Improving a nanobody against an anti-sigma factor antagonist, one change at a time

The target is an anti-sigma factor antagonist from Clostridia, or possibly one domain of it. Proteins of this family bind anti-sigma factors and so help release the sigma factors that those hold back.

Target sequence: MPVTIETNGSTMTARLSGELDHHHTQKLREEIDRSVQKERPARLALDFSGVEFMDSSGIGLVLGRYRMMQELNGKLVLRAMPPHIRRVMRVAGIGSLEIEEESCV

The site lies mainly on two helical stretches of the target, Ser56 to Leu63 and His84 to Ser96, with nearby loop residues His22, Phe53, Met54, Asp55 and Gly93. It is mixed in character. Ile59, Leu63, Val88, Val91 and Ala92 offer nonpolar surface, Ser56 offers hydrogen bonds, Arg87 and Arg90 are positively charged, and Asp55 is negatively charged.

The binder is a nanobody, numbered here sequentially along its chain.

Starting nanobody: QVQLVESGGGLVQAGGSLRLSCAASGSISIILAYGWYRQAPGKQRDFLAVIFRSGGTNYADSVKGRFTISRDNAKNTAYLQMNSLKVEDTAVYYCAALSASDLSTVYWGQGTQVTVSS

The two are predicted to dock like this:
Amino acid sequence: MPVTIETNGSTMTARLSGELDHHHTQKLREEIDRSVQKERPARLALDFSGVEFMDSSGIGLVLGRYRMMQELNGKLVLRAMPPHIRRVMRVAGIGSLEIEEESCV
Amino acid sequence: QVQLVESGGGLVQAGGSLRLSCAASGSISIILAYGWYRQAPGKQRDFLAVIFRSGGTNYADSVKGRFTISRDNAKNTAYLQMNSLKVEDTAVYYCAALSASDLSTVYWGQGTQVTVSS
Repeated sequence: MPVTIETNGSTMTARLSGELDHHHTQKLREEIDRSVQKERPARLALDFSGVEFMDSSGIGLVLGRYRMMQELNGKLVLRAMPPHIRRVMRVAGIGSLEIEEESCV
Repeated sequence: QVQLVESGGGLVQAGGSLRLSCAASGSISIILAYGWYRQAPGKQRDFLAVIFRSGGTNYADSVKGRFTISRDNAKNTAYLQMNSLKVEDTAVYYCAALSASDLSTVYWGQGTQVTVSS
């Protein structure tokens, strides 16, 4: 499943969809990382509005992008999380990190 | 509905070890993830570790290398092995679970006290 990436000013948005599991996350990570390295945004927003399911692979995607943005002195934003995805994030400890959350616009 | 009961807490000297258990019961089909948290008096509840059914884990930096989360799916039980305990690890320890069949609620146990003496 391709990721949709767009940049508006200093914010890059990666729109995720479907299932964030072992089979789907490797390609997403590579595409997001390539775009971030090229454009070096101040903010990377991961949009979860189309995400139906996520497991530990999806958590790894979030944690890896958090670390990458910390190294770039930028911010990771989690955007438009459906309630069930927010619950997975909470149980997995994402809330203990300095990560901004935004509602869908 | 899922009920969680923590056990294994107690008093231990600094440098010691404890193993906590979290037994899940009730209307259980599959537990997607178990998490461990702790709360010291007057502080927020802090994340410690999570383990997914697939075996993937995440740890808070403060406990990485000292604490190990594991699960036994046949027993619907999660464990937290705590080694090299420090006085600052003193807290009430809570288990959390997310059931694959009920994503509307994070289930929490009532907690077990761990006290680390110097």

In the starting model, the binder's Phe52 and Val50 in CDR2 packed against the target's helices, as did Leu98, Leu103 and Val106 in CDR3. Ser54 hydrogen-bonded to the target's Ser56, and Asn58 to the backbone of Ala92. Tyr37 and Phe47 in the framework added contacts around Arg90 to Gly93. The structures and the binding effects below are all a prediction model's reasonable guesses; nothing was measured. Each variant was compared with the best design so far, and its changes were kept only if it took that place.

1. The first variant carried Gly56Asn, in CDR2. It was predicted to be damaging, so the starting design remained the best design so far. Gly56 had made only slight contact with the target's Ser56, whereas Asn56 packed against that serine and hydrogen-bonded to it. Elsewhere, Phe52 and Asn58 lost their contacts with the target's Ala92, and Leu103 lost His84. The new polar contact probably did not repay those losses.

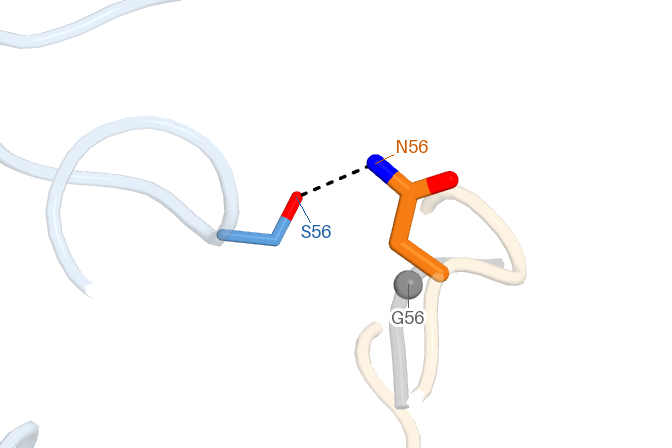
Gly56Asn beside the target's Ser56, with the old side chain gray, the new one orange and the target blue. Each close-up shows one of several predicted models, with close polar atoms joined by dashes; the text follows the consensus of the predictions, so the two can differ.

2. The next variant carried Asn58Phe, near the end of CDR2. It was predicted to be a stronger binder and became the best design so far. Asn58 had used its side chain to hydrogen-bond to the backbone of the target's Ala92. Phe58 gave that up and packed on Ser56, Ile59, Gly60 and Leu63 instead. A large aromatic ring probably suits this largely nonpolar patch better than a small polar side chain.

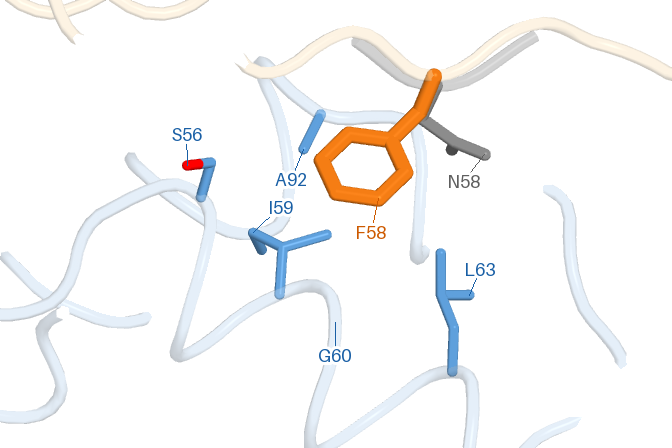
Asn58Phe with the target's Ser56, Ile59, Gly60, Leu63 and Ala92.

3. Leu98Val, in CDR3, was then tested. The calculation found it tolerated, with predicted binding about the same, and Leu98 was retained. Leucine had packed on the target's Arg87, Val88 and Val91; the shorter valine kept only Val91. Meanwhile the binder's Leu32 picked up a contact with Val88, which may have made up for part of the loss.

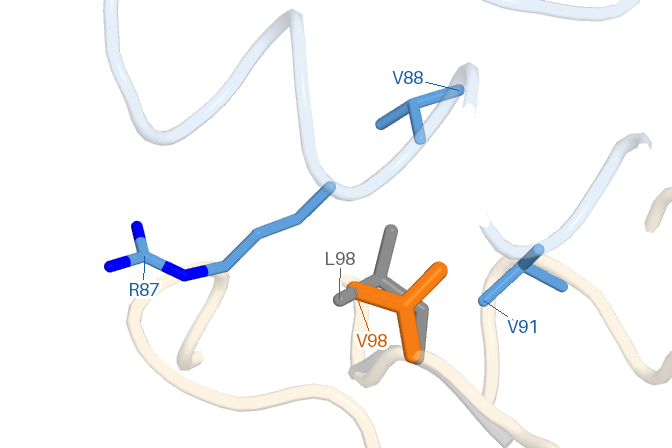
Leu98Val with the target's Arg87, Val88 and Val91.

4. Position 56 was changed again, this time as Gly56Ile. This variant was strongly disfavored by the calculation, and Gly56 stayed. The model could not place the complex with confidence, so no new contacts can be read from it. Glycine had only grazed the target's Ser56, and a bulky nonpolar side chain may be poorly matched to that polar neighbor.

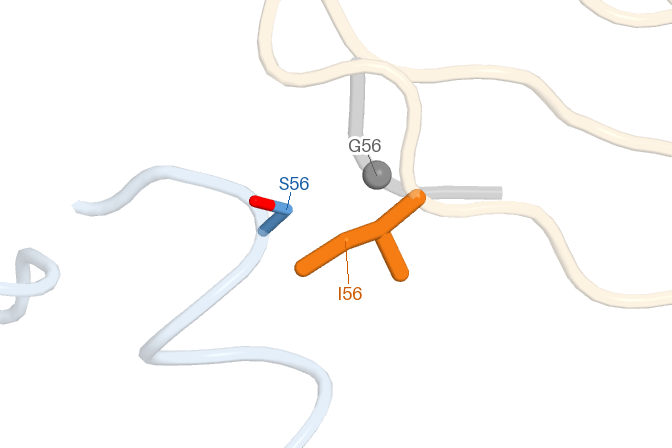
Gly56Ile beside the target's Ser56.

5. Two neighboring CDR2 positions changed together in Gly56Phe + Phe58Ile. Predicted binding was much weaker, and neither change was kept. Before, Phe58 had covered the target's Ser56, Ile59, Gly60 and Leu63, while Gly56 lay lightly against Ser56. The variant had no reliable predicted placement, and the pair does not show which change did the harm.

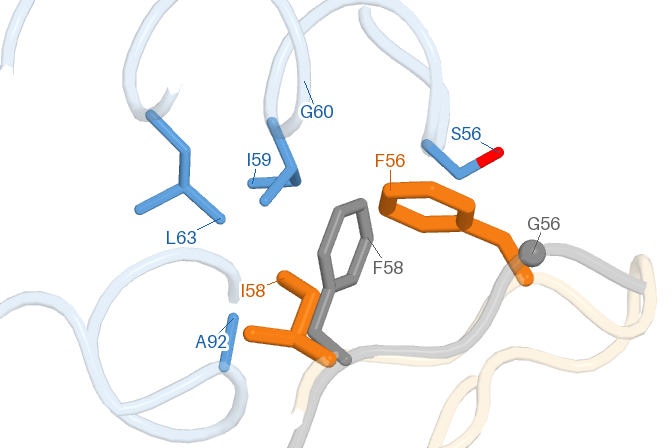
Gly56Phe and Phe58Ile with the target's Ser56, Ile59, Gly60, Leu63 and Ala92.

6. The next variant joined a CDR2 change to a CDR3 change, Phe52Ala + Leu103Asn. It was expected to be a far weaker binder, and the best design so far was unchanged. Phe52 had packed on the target's Asp55, Ser56, Ile59, Val88 and Ala92. Leu103 had packed on His84, while its backbone hydrogen-bonded to Arg87. Both changes replaced a large nonpolar side chain with a smaller one, but their effects cannot be separated here.

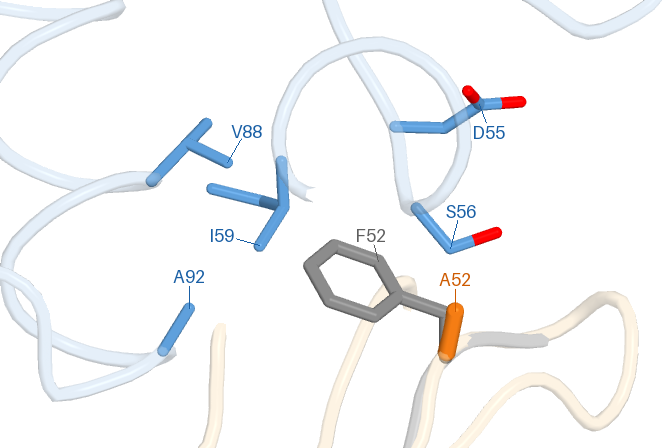
Phe52Ala, laid onto the earlier design's pose, with the target's Asp55, Ser56, Ile59, Val88 and Ala92.

7. Val50Leu, at the start of CDR2, came next. The predicted effect was strongly negative, and Val50 was kept. Valine had packed on the target's Ala92; with leucine, the model lost confidence in how the two proteins meet. Since both side chains are nonpolar, the likelier problem is size, with little room for a larger group here.

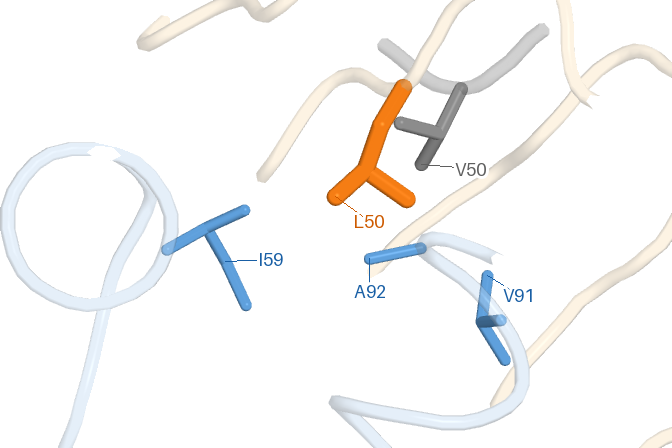
Val50Leu with the target's Ile59, Val91 and Ala92.

8. In CDR3, Val106Ile was tried. It was favored by the calculation and carried forward into the best design so far. Valine had packed on the target's Arg87, and isoleucine packed on Arg90 and Val91 instead. The slightly larger nonpolar side chain probably covers this part of the helix better.

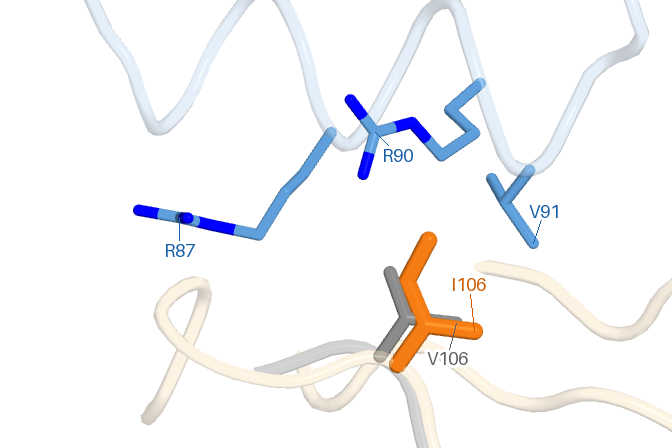
Val106Ile with the target's Arg87, Arg90 and Val91.

9. The following variant carried Phe52Thr. It was predicted to be severely damaging, so Phe52 remained. This single change put at risk the contacts with the target's Asp55, Ser56, Ile59, Val88 and Ala92, and no dependable pose came back. Threonine is smaller and more polar than phenylalanine, and probably cannot fill the same space.

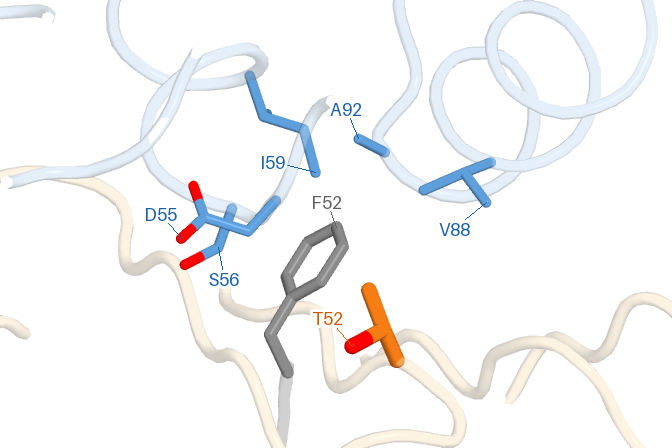
Phe52Thr with the target's Asp55, Ser56, Ile59, Val88 and Ala92.

10. Phe52Asn tested the same position with a different polar side chain. Predicted binding was again much weaker, and the best design so far did not change. The contacts at stake were the same five target residues, and the model gave no trustworthy replacement for them. Asparagine, too, lacks the size and nonpolar surface of the aromatic ring, which probably explains the result.

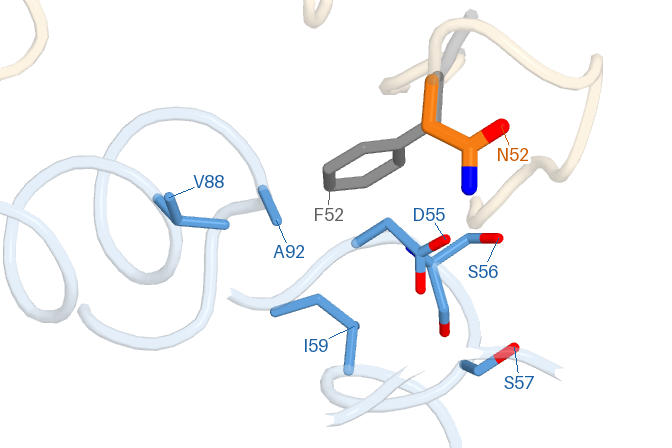
Phe52Asn, laid onto the earlier design's pose, with the target's Asp55, Ser56, Ser57, Ile59, Val88 and Ala92.

11. A CDR2 change and a CDR3 change were combined in Val50Lys + Ile106Leu. The calculation strongly disfavored the pair, and both original residues were kept. Val50 had packed on the target's Ala92, and Ile106 on Arg90 and Val91. The predicted arrangement was too uncertain to interpret. Lysine brings length and charge to a small nonpolar contact, which may have contributed, but the share due to Ile106Leu is unknown.

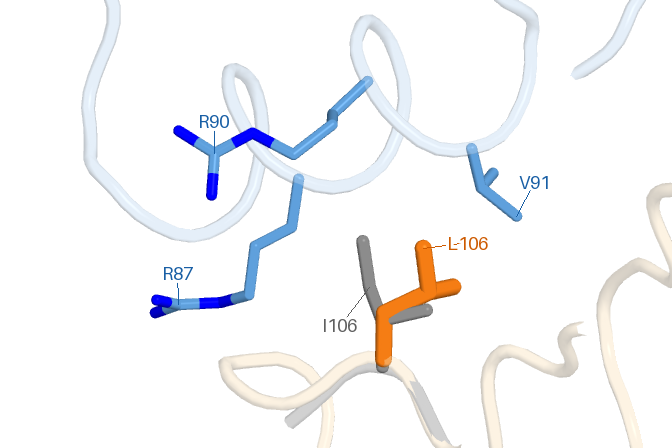
Ile106Leu, laid onto the earlier design's pose, with the target's Arg87, Arg90 and Val91.

12. Leu32Met, in CDR1, was the next change. It was predicted to be neutral, and Leu32 was kept. Leucine had packed on the target's Phe53, while methionine reached Phe53, Asp55 and Val88. Those additional contacts brought no predicted gain, and the contacts do not explain why.

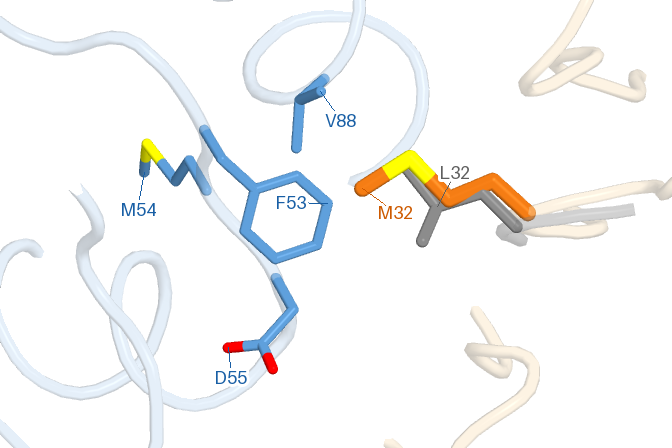
Leu32Met with the target's Phe53, Met54, Asp55 and Val88.

13. Phe58Glu returned to the end of CDR2. It was expected to be a far weaker binder, leaving Phe58 in place. The aromatic ring had packed on the target's Ser56, Ile59, Gly60 and Leu63. With glutamate, the predicted complex was no longer well defined. A negative charge is probably a poor match for a patch that includes Ile59 and Leu63.

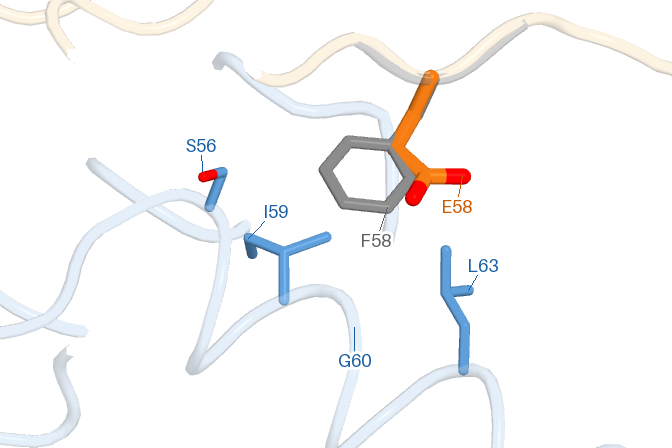
Phe58Glu, laid onto the earlier design's pose, with the target's Ser56, Ile59, Gly60 and Leu63.

14. Val50Ile + Leu103Pro changed CDR2 and CDR3 together. The predicted effect was strongly negative, and the best design so far stood. Val50 had packed on the target's Ala92; Leu103 had packed on His84 and hydrogen-bonded through its backbone to Arg87. Proline has no backbone N-H to donate and is rigid, so it may have disturbed the loop, but the loss cannot be assigned to either change.

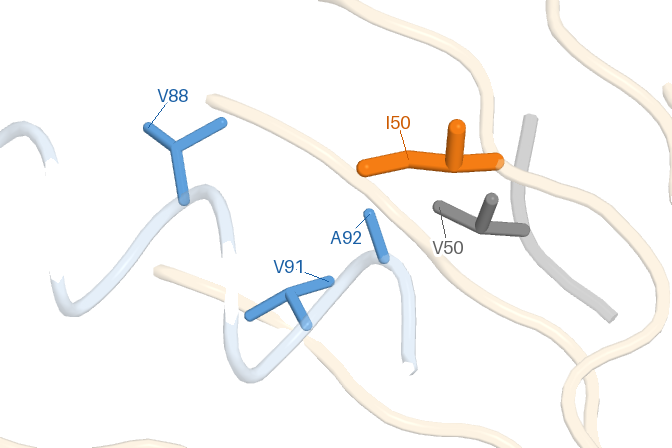
Val50Ile with the target's Val88, Val91 and Ala92.

15. Gly35Arg, in CDR1, was tested alone. It was predicted to be highly damaging and was not kept. Gly35 had made only marginal contact with the target's Val91, and the model found no convincing placement once arginine was there. A long, charged side chain probably does not suit so close a spot.

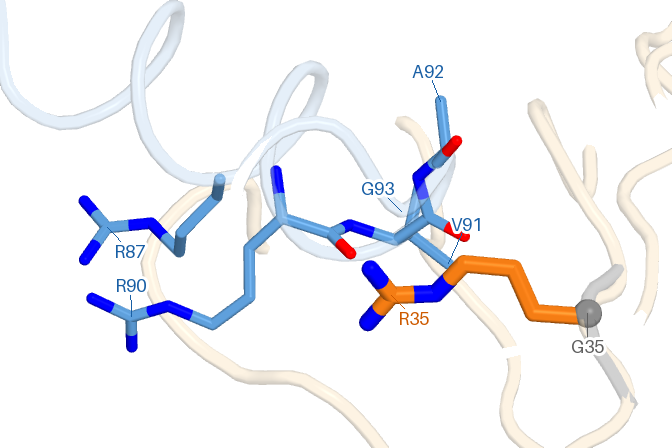
Gly35Arg, laid onto the earlier design's pose, with the target's Arg87, Arg90, Val91, Ala92 and Gly93.

16. Two tyrosines were introduced in CDR2 by Gly56Tyr + Phe58Tyr. Predicted binding was weaker, and the best design so far was unchanged. Tyr56 gained packing on the target's Ser56 and Ile59, but Tyr58 kept only Leu63 of the four residues that Phe58 had covered. Ile106 also exchanged Val91 for Arg87. One tyrosine may have displaced the other from the patch, though the pair leaves the cause open.

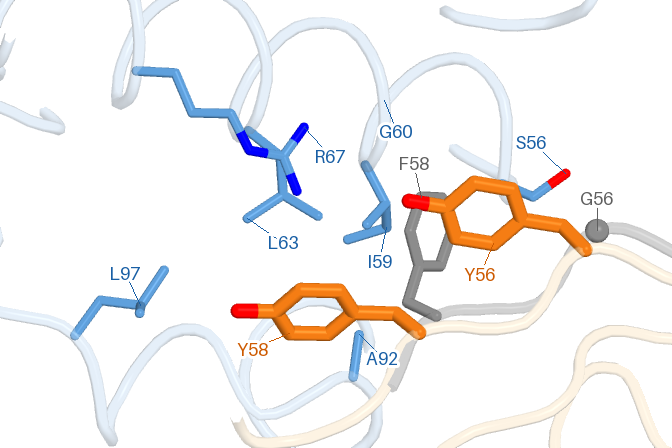
Gly56Tyr and Phe58Tyr with the target's Ser56, Ile59, Gly60, Leu63, Arg67, Ala92 and Leu97.

17. Leu98Phe + Ser104Glu placed two changes in CDR3. The variant was strongly disfavored by the calculation, and neither change was retained. Leu98 had packed on the target's Arg87, Val88 and Val91, and the backbone of Ser104 had hydrogen-bonded to Arg87. No clear interface emerged from the prediction, so the contacts do not explain the loss or divide it between the two.

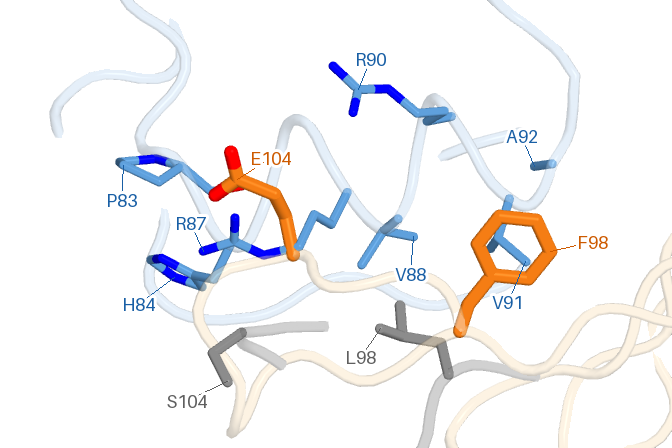
Leu98Phe and Ser104Glu, laid onto the earlier design's pose, with the target's Pro83, His84, Arg87, Val88, Arg90, Val91 and Ala92.

18. Ser54Asp + Ala100Leu changed CDR2 and CDR3. The pair was predicted to be advantageous and became the best design so far. Ser54 had hydrogen-bonded to the target's Ser56; Asp54 bonded to both the side chain and the backbone of that residue, although it also sat near the like-charged Asp55. Ala100 had no steady contact, whereas Leu100 packed on Phe53. Ile106 regained Arg87. The added hydrogen bond and nonpolar contact may both have helped, but the changes were not tested apart.

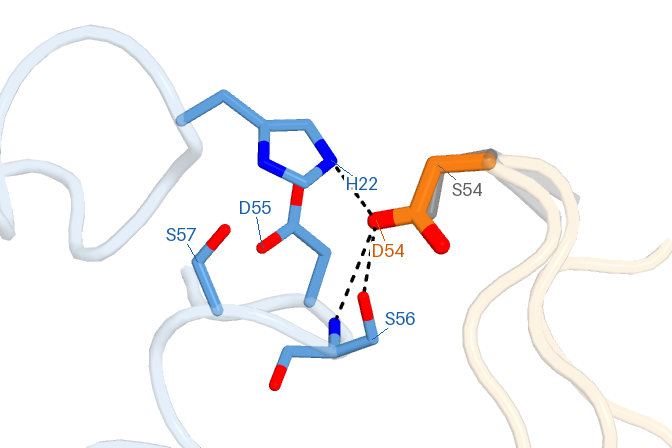
Ser54Asp with the target's His22, Asp55, Ser56 and Ser57.

That last variant was the best overall. It carries Asn58Phe, Val106Ile, Ser54Asp and Ala100Leu, and is predicted to be a far stronger binder than the starting design.

Final nanobody: QVQLVESGGGLVQAGGSLRLSCAASGSISIILAYGWYRQAPGKQRDFLAVIFRDGGTFYADSVKGRFTISRDNAKNTAYLQMNSLKVEDTAVYYCAALSLSDLSTIYWGQGTQVTVSS

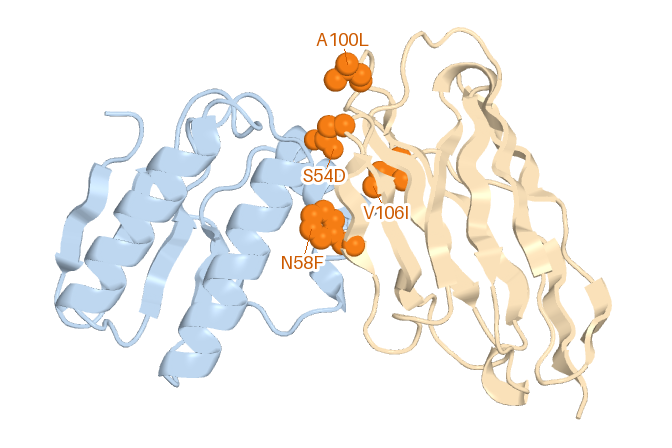
The whole final complex, with the target pale blue, the binder pale orange and the changed side chains as orange spheres.

What this target wants from a binder, as far as these predictions go, is a well-fitted nonpolar core with a few polar contacts at its edge. In CDR2, the predictions favor phenylalanine at position 52, against the target's Asp55, Ser56, Ile59, Val88 and Ala92; threonine and asparagine were each strongly disfavored there. They also favor phenylalanine at position 58, over Ser56 to Leu63. Asparagine was weaker there and glutamate much weaker, while isoleucine and tyrosine were tried only alongside changes at position 56.

Small residues appear to matter where the chains run close. Valine is favored at position 50, against Ala92: leucine alone was strongly disfavored, and lysine and isoleucine failed in pairs. Glycine is favored at position 56, where every replacement tried, alone or paired, was predicted to weaken binding. Arginine in place of Gly35 is also best avoided.

In CDR3, leucine at position 98 suits the target's Arg87, Val88 and Val91, and valine was tolerated. Isoleucine is favored over valine at position 106, near Arg87 and Arg90. Leu103 and Ser104 contribute backbone hydrogen bonds to Arg87; changes at both were disfavored, but only in combination with others, so their own importance is less certain. In CDR1, leucine and methionine served about equally well at position 32, near Phe53.

Aspartate at position 54, facing Ser56, and leucine at position 100, facing Phe53, are favored as a pair; how much each contributes remains open.